Biochemist: The target is a cold-shock protein from Streptomycetaceae: MSYDNKAEGQVKWFNSEKGFGFIAQDSEPDKPLPDVFVHYSAIIVEPGKYRELVDGQRVRFLITRGQKGLQAEEVEPLSKPVQGAHHRH

The starting antibody Fv, numbered sequentially along each chain, is: VH: QVQLQESGPGLVKPSETLSLTCTVSGGSSIKKEDLFGWIRQPPGKGLEWIGSIFGSGITYYNPSLKSRVTISVDTSKNQFSLKMNSMTAADTAVYYCAREDKDDIKGGKFNFVFFIGYWGQGTLVTVSS VL: QSALTQPPSVSGAPGQRVAISCTGSSANIGGGYFVHWYQQLPRTAPKLLIYGSNKRPSGVPDRFSGSQSGTSASLVITGLQPEDEADYFCQSDDIVTLSEVFGTGTKVTVL

This is the structural model for those sequences.
């Protein structure tokens, strides 16, 4: 296992109905990093929880190349999502 | 139901900047997850992707054009725009605005796909001295 | 290199089958990226015909079908009709250039 390959950031926005969003990587103010695309299928969730994220949620993830540039995989929420009635795929 | 309409000049002088606007109608206002694109087609030739923009402002550009292209969105006007600097005769083309849609699919490398679901009618831009 | 390769033209009589190839590289089709197909009737804008390599959107007849294997994709038209006379373009994403790449285009002529 290699935690030194993982990035951290905050969810910039995530649309639960459409099943995707973007993560803003942690970066220095004068050294911006590209936003990272996240698809709901990459989100690690406990059984019975939504495969979704909320805006501003802290996350840890692997970065790979995807259809829309950088893409997140193995996305681990680091803060608890808001409880809701929505169920995702 | 979604309709896309390009507007802007049909004639541009060499070295000047092209400015086109696409007005999105027939549906809800532009949302941050909506994806739009610009594509061009020189007369009698093929299609070239120029770039794409999410309603959130996240942009993607064709690397061969990136140095002289800016794409922007104004959600309050339901519009997105193309600016292309330093126009030459080689840039004479029909310019299309488009909306890209997403579907969740299995197979291949990914669990989803983006594709161009809707095209505008196109507007001819001629670069002539 | 910068475009997906298609034959410049294919032709067939009404009722026949035609196939259009679309060949890319490991950076796009060969990397597992899906292929989309657009039909462009004369002097009109392109229109979505096939997405995700083999999915037909609502309103597209089942005589159009698509497939993908290796670095190539194929569009097949069975039961060719006069209104199928058009230009056909494939498209894929390209991971190296982070671009949406179109094919060179194929003119289908109905004899």
């Amino acid at each position: 296992m290699s935690y030194d390959n993982k990035a951290e950031g905050q969810v910039k926005w995530f649309n639960s109905e459409k099943g995707f969003g973007f993560i803003a990587q942690d970066s220095e103010p004068d050294k911006p990093l590209p936003d990272v695309f996240v698809h709901y299928s990459a989100i690690i969730v406990e059984p019975g929880k939504y495969r979704e994220l909320v805006d501003g949620q802290r996350v840890r993830f692997l970065i790979t190349r995807g259809q829309k540039g950088l893409q997140a995989e193995e996305v681990e929420p680091l803060s608890k999502p808001v409880q809701g009635a929505h169920h995702r795929h | 139901q979604v309709q896309l309409q390009e507007s802007g000049p049909g004639l541009v002088k060499p070295s000047e900047t092209l400015s086109l606007t696409c007005t999105v109608s027939g549906g809800s206002s532009i949302k941050k997850e909506d994806l739009f694109g610009w594509i061009r087609q020189p007369p009698g030739k093929g299609l070239e992707w120029i770039g794409s923009i999410f309603g959130s402002g996240i942009t993607y550009y064709n690397p061969s054009l990136k140095s002289r292209v800016t794409i922007s969105v104004d959600t309050s006007k339901n519009q997105f725009s193309l600016k292309m600097n330093s126009m030459t005769a080689a840039d004479t083309a029909v310019y299309y605005c488009a909306r890209e849609d997403k579907d969740d699919i299995k197979g291949g490398k990914f669990n989803f796909v983006f594709f161009i679901g809707y095209w505008g009618q196109g507007t001819l831009v001629t670069v002539s001295s | 290199q910068s475009a997906l390769t298609q034959p410049p033209s294919v032709s067939g009589a009404p009722g026949q089958r035609v196939a259009i190839s679309c060949t890319g590289s490991s950076a796009n089709i060969g990397g597992g990226y899906f292929v989309h197909w657009y039909q462009q009737l004369p002097r009109t804008a392109p229109k979505l015909l096939i997405y995700g390599s083999n999915k037909r959107p609502s309103g597209v007849p089942d005589r159009f079908s698509g497939s993908q294997s290796g670095t190539s994709a194929s569009l097949v038209i069975t039961g060719l009709q006069p209104e199928d006379e058009a230009d056909y373009f494939c498209q894929s994403d390209d991971i190296v250039t982070l671009s949406e790449v179109f094919g060179t285009g194929t003119k289908v002529t109905v004899l």

Structural biologist: Every structure and binding change here is a computational prediction, not a measurement.

Biochemist: The first step is L:V96I, with L: marking the light chain, H: the heavy, and no prefix the target. Where does it land relative to the start?

Structural biologist: On par, by prediction. Neither valine nor the slightly larger isoleucine keeps steady contact with the target from this CDR-L3 position. Elsewhere, H:K32 loses its salt bridge to D55. The start remains our working design.

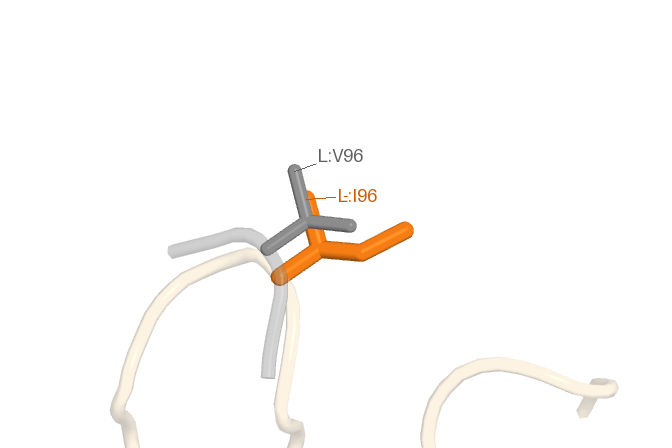
L:V96I, old side chain gray and new orange, with no target residue (blue in these close-ups) near enough to draw. Here and below, any dashes link polar atoms that lie close in one sampled model; a bond that most other predictions lack is treated as absent in the text.

Biochemist: Does H:F54V sacrifice binding strength?

Structural biologist: Yes, predicted strength falls sharply. In CDR-H2, the phenylalanine rests against the target's aromatic F20 and F22. Valine is hydrophobic too, but probably too short to cover those rings. The variant has no reliable modelled pose, so its contacts are unknown.

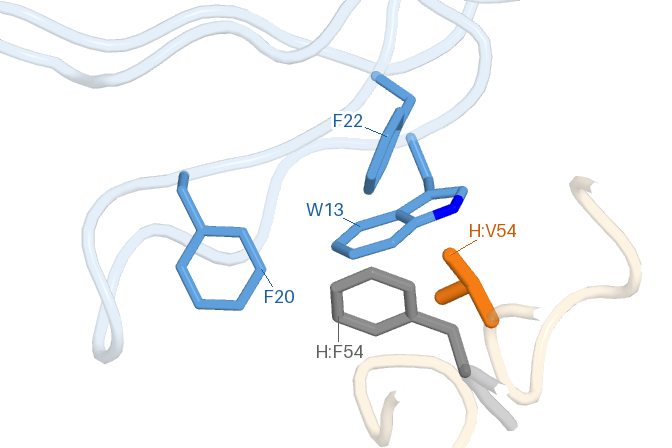
H:F54V beside target W13, F20 and F22.

Biochemist: Which direction does affinity move with H:L35F?

Structural biologist: It stays put in the model. This CDR-H1 leucine only grazes K68, whereas phenylalanine lies against it. Meanwhile K68 trades its salt bridge with H:E100 for one with L:D93. The rearrangement brings no net gain, so leucine stays.

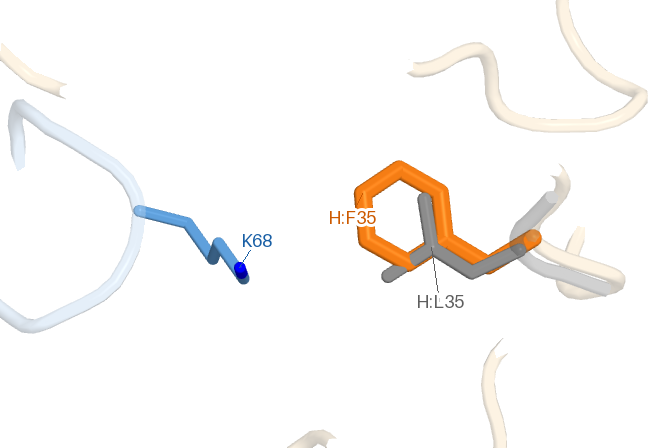
H:L35F beside target K68.

Biochemist: Is H:E33R worth making?

Structural biologist: Probably not; binding is predicted to fall a long way. The CDR-H1 glutamate nestles among W13, N15, K18 and F20 and hydrogen-bonds to N15. Arginine is longer and would bring positive charge near K18. That is a plausible cause, though the variant cannot be placed on the target with confidence.

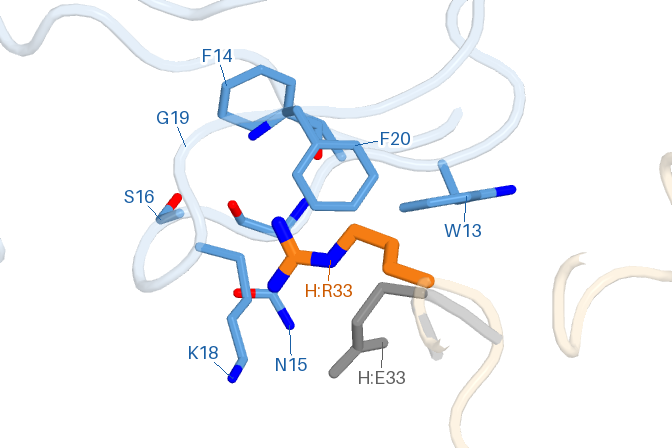
H:E33R laid onto the earlier design's pose, with target W13, N15, K18, F20 and their neighbours.

Biochemist: With H:F112W, would the binder hold on more firmly?

Structural biologist: No, about as firmly as before, the model says. Both rings sit against F37, H39, Q67 and Q71 from CDR-H3, and both residues keep a backbone hydrogen bond to Q67. H:F110 gains contact with Q71 and L:V96 a backbone hydrogen bond to R65, while H:N111 loses its bond to S41. The swap isn't kept.

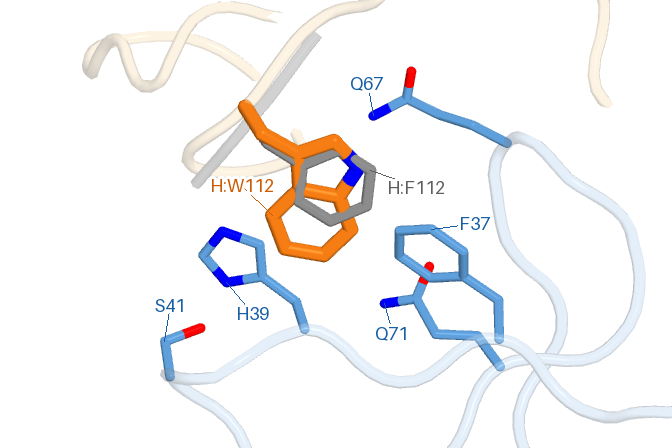
H:F112W among target F37, H39, S41, Q67 and Q71.

Biochemist: Any binding penalty from H:K102F?

Structural biologist: None; it's a predicted bonus. The CDR-H3 lysine touches F20 and hydrogen-bonds to the backbone of K18. Phenylalanine gives up that bond but stays on F20, and L:I95 slips off G66. A ring probably suits the aromatic F20 better, and it removes a positive charge beside K18. H:K102F joins the working design.

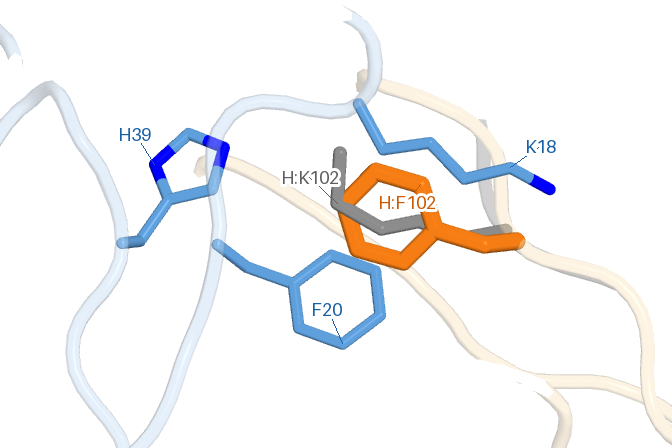
H:K102F beside target K18, F20 and H39.

Biochemist: Where does H:K32L land against that new working design?

Structural biologist: Level with it, as modelled. Lysine and leucine both lean on W13 from CDR-H1, which suggests that a hydrocarbon stretch is enough here. H:D104 picks up contact with Y40 and H:F54 loses contact with W13. We keep lysine.

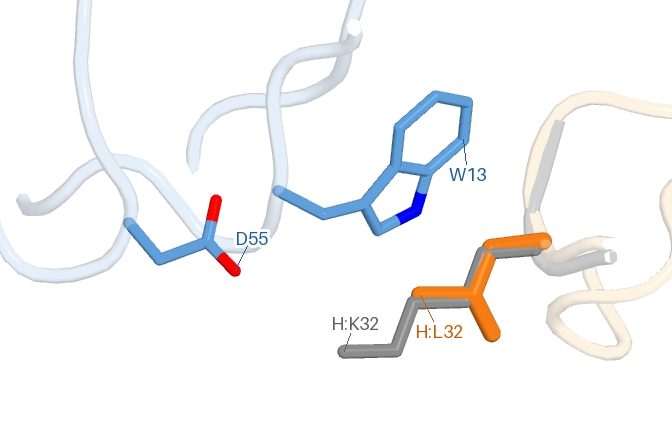
H:K32L beside target W13 and D55.

Biochemist: Does H:D104E cost any strength?

Structural biologist: No, predicted strength is preserved. The CDR-H3 aspartate hydrogen-bonds to H39. Glutamate, one carbon longer, instead bonds to Y40 and lies against it. One polar partner seems as good as the other, and aspartate stays.

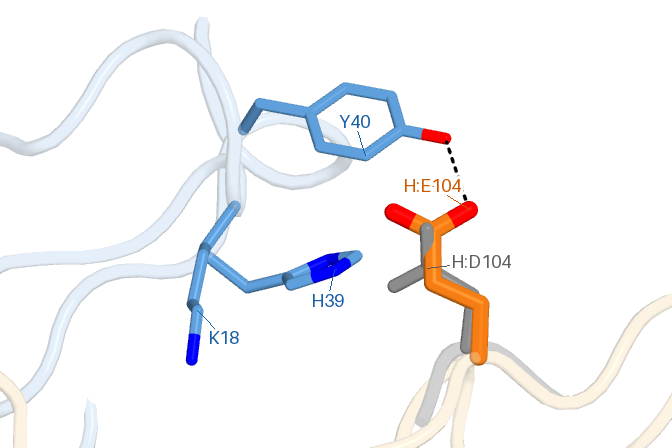
H:D104E near target K18, H39 and Y40.

Biochemist: Which way does L:D93F push affinity?

Structural biologist: Neither way, by prediction. The CDR-L3 aspartate just brushes Q67 and K68, while phenylalanine settles on G66 and Q67. The heavy chain adjusts: H:F110 moves from Q67 to G66 and Q71, H:F54 exchanges W13 for K68, and H:F112 loses its backbone bond to Q67. Gains and losses apparently cancel, so we leave it.

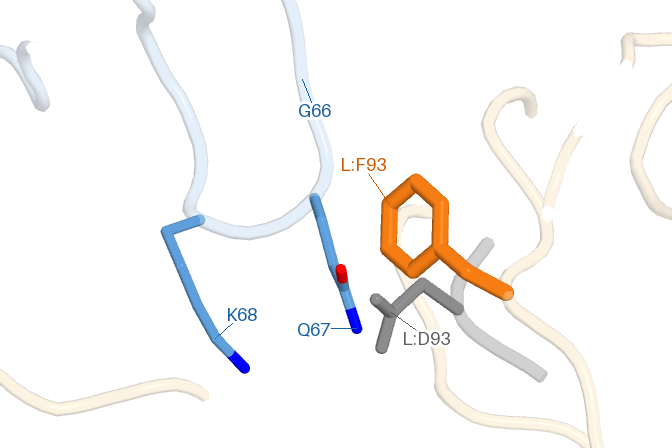
L:D93F beside target G66, Q67 and K68.

Biochemist: What about L:I95L? Worth it?

Structural biologist: Not for binding; no change is expected. Isoleucine in CDR-L3 touches R65, and the differently branched leucine has no lasting target contact. That touch appears to contribute little. The working design is unchanged.

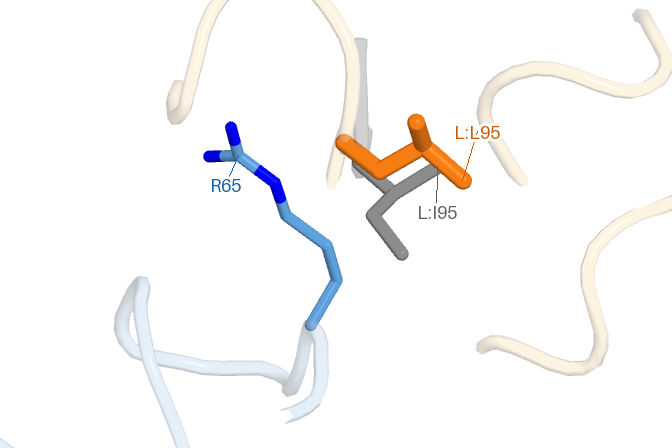
L:I95L near target R65.

Biochemist: Would L:F34E give a firmer hold?

Structural biologist: No, the computed hold is about the same. Neither the ring nor the acid engages the target steadily from this CDR-L1 position, which may be why such a big chemical change is tolerated. H:F110 loses contact with Q67, and the swap is set aside.

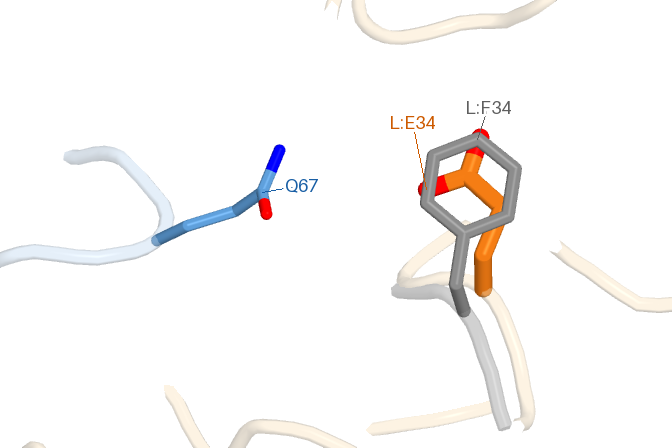
L:F34E near target Q67.

Biochemist: Now H:F112W again, this time with H:F102 in place. Any penalty?

Structural biologist: None; the model gives it a bonus, and it enters the working design. Tryptophan keeps phenylalanine's contacts with F37, H39, Q67 and Q71 and also reaches K68, while H:F110 adds G66 and Q71. That broader packing seems to outweigh losing the backbone bond to Q67, the H:E100 salt bridge to K68, and H:N111's hold on S41. The same swap was neutral alongside H:K102, so its value appears to depend on the rest of the loop.

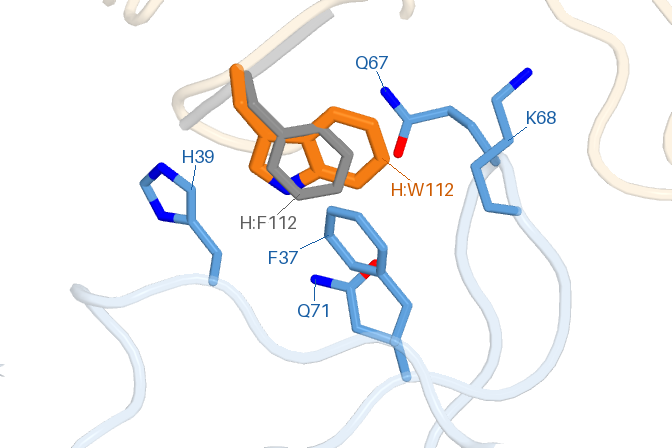
H:F112W among target F37, H39, Q67, K68 and Q71.

Biochemist: Where does L:V96I land on this background?

Structural biologist: On par again, by prediction. Valine has no steady partner and isoleucine only skims R65, probably too lightly to matter. Valine stays.

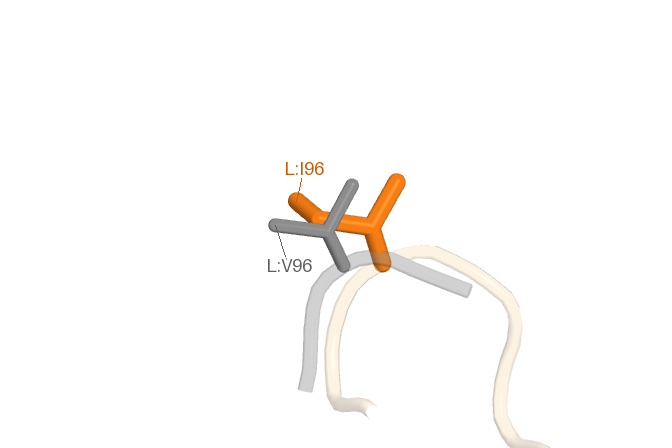
L:V96I, with no target residue close enough to draw.

Biochemist: Is strength sacrificed with H:F102L?

Structural biologist: Yes, predicted strength drops. In the current working design the ring lies against both K18 and F20, whereas leucine reaches only F20. H:E33 also loses contact with K18, H:W112 with K68, and L:D93 with Q67. A restored H:E100 salt bridge to K68 and a hydrogen bond from H:D104 to Y40 don't compensate. With lysine and leucine both behind phenylalanine, I infer that the broad, flat ring matters beyond mere hydrophobicity. We keep it.

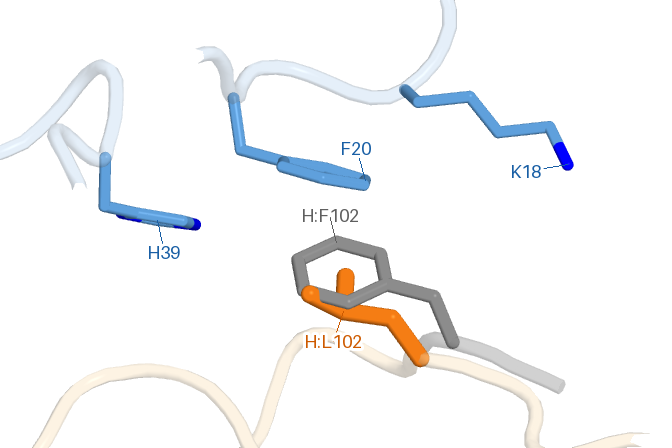
H:F102L beside target K18, F20 and H39.

Biochemist: Which direction does affinity take with L:Y33L?

Structural biologist: It holds steady in the model. Tyrosine and leucine both rest on Q67 from CDR-L1, so this contact seems to need neither ring nor hydroxyl. Tyrosine remains.

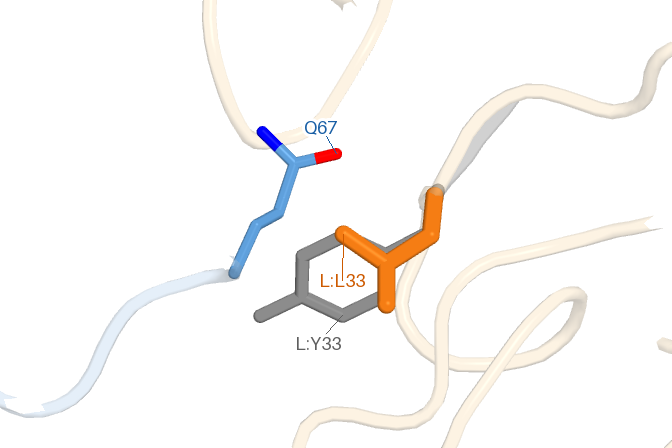
L:Y33L beside target Q67.

Biochemist: Is H:L35G worth having?

Structural biologist: Probably not; weaker binding is predicted. Leucine's light touch on K68 disappears, and H:W112 loses K68 too, although H:F54 and H:E100 engage that lysine and H:F114 gains a backbone bond to Q67. The contacts alone don't explain the drop. Since phenylalanine was tolerated here, bulk may support the surrounding loops, while glycine leaves a gap and loosens the backbone. Leucine stays.

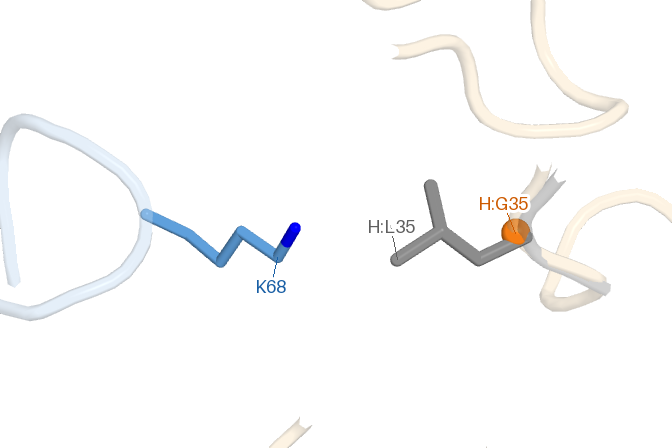
H:L35G near target K68.

Biochemist: Would the binder grip more firmly with H:F54W?

Structural biologist: No, far less firmly, by prediction. Tryptophan keeps phenylalanine's contacts with F20 and F22 and adds W13. H:I58 reaches D35, and H:E100 and L:D93 form salt bridges with K68. But H:S56 loses its hydrogen bond to W13, and H:W112 comes off Q67 and K68. The larger ring may be pushing its neighbours out of place. Valine also fared badly, so this site seems to need a closely matched size, and phenylalanine stays.

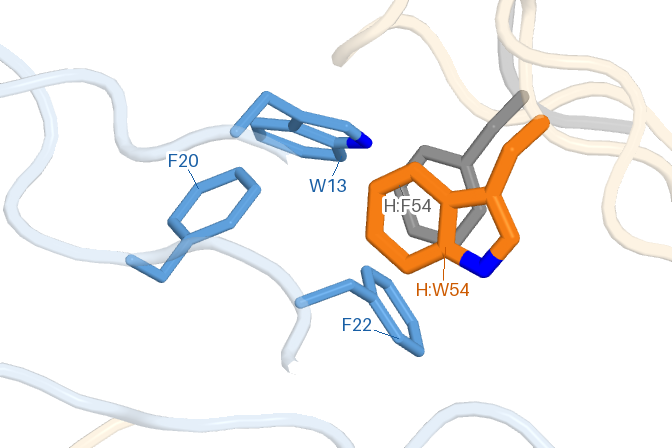
H:F54W beside target W13, F20 and F22.

Biochemist: Does H:N111H carry a binding penalty?

Structural biologist: None predicted, and no bonus either. The CDR-H3 asparagine hardly meets H39, while histidine lies against S41. H:D104 gains a hydrogen bond to Y40, but H:F110 lets go of G66 and Q71. It looks like an even trade and isn't kept.

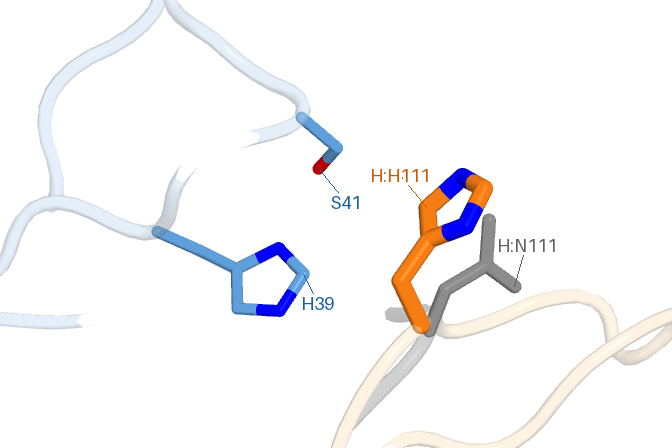
H:N111H near target H39 and S41.

Biochemist: So which design is best overall?

Structural biologist: The one carrying H:K102F and H:F112W. It is predicted to bind far better than the start, and its interface is modelled with confidence: VH: QVQLQESGPGLVKPSETLSLTCTVSGGSSIKKEDLFGWIRQPPGKGLEWIGSIFGSGITYYNPSLKSRVTISVDTSKNQFSLKMNSMTAADTAVYYCAREDFDDIKGGKFNWVFFIGYWGQGTLVTVSS VL: QSALTQPPSVSGAPGQRVAISCTGSSANIGGGYFVHWYQQLPRTAPKLLIYGSNKRPSGVPDRFSGSQSGTSASLVITGLQPEDEADYFCQSDDIVTLSEVFGTGTKVTVL

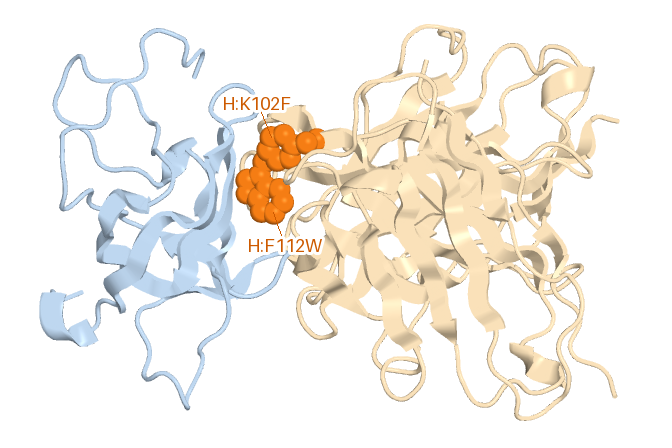
The whole final complex, target pale blue and binder pale orange, with the side chains that differ from the start as orange spheres.

Biochemist: What does this target want from a binder?

Structural biologist: The predictions favor heavy-chain rings matched to its aromatic face. That means phenylalanine at H:54 against F20 and F22, phenylalanine at H:102 against K18 and F20, and, with that one in place, tryptophan at H:112 spanning F37, H39, Q67, K68 and Q71. They also favor keeping glutamate at H:33, bonded to N15 beside K18, and a bulky hydrophobic residue at H:35. H:S56, H:Y60, H:F110, H:F114 and L:E100 make further contacts, but their side-chain preferences are untested.

The predictions argue against valine or tryptophan at H:54, arginine at H:33, lysine or leucine at H:102, and glycine at H:35. The light-chain swaps tried, and those at H:32, H:104 and H:111, make little computed difference. Extra salt bridges to K68 are no guarantee either, since they appear in several variants predicted to bind less well. The modelled gains go with rings of suitable size, even where a hydrogen bond is given up.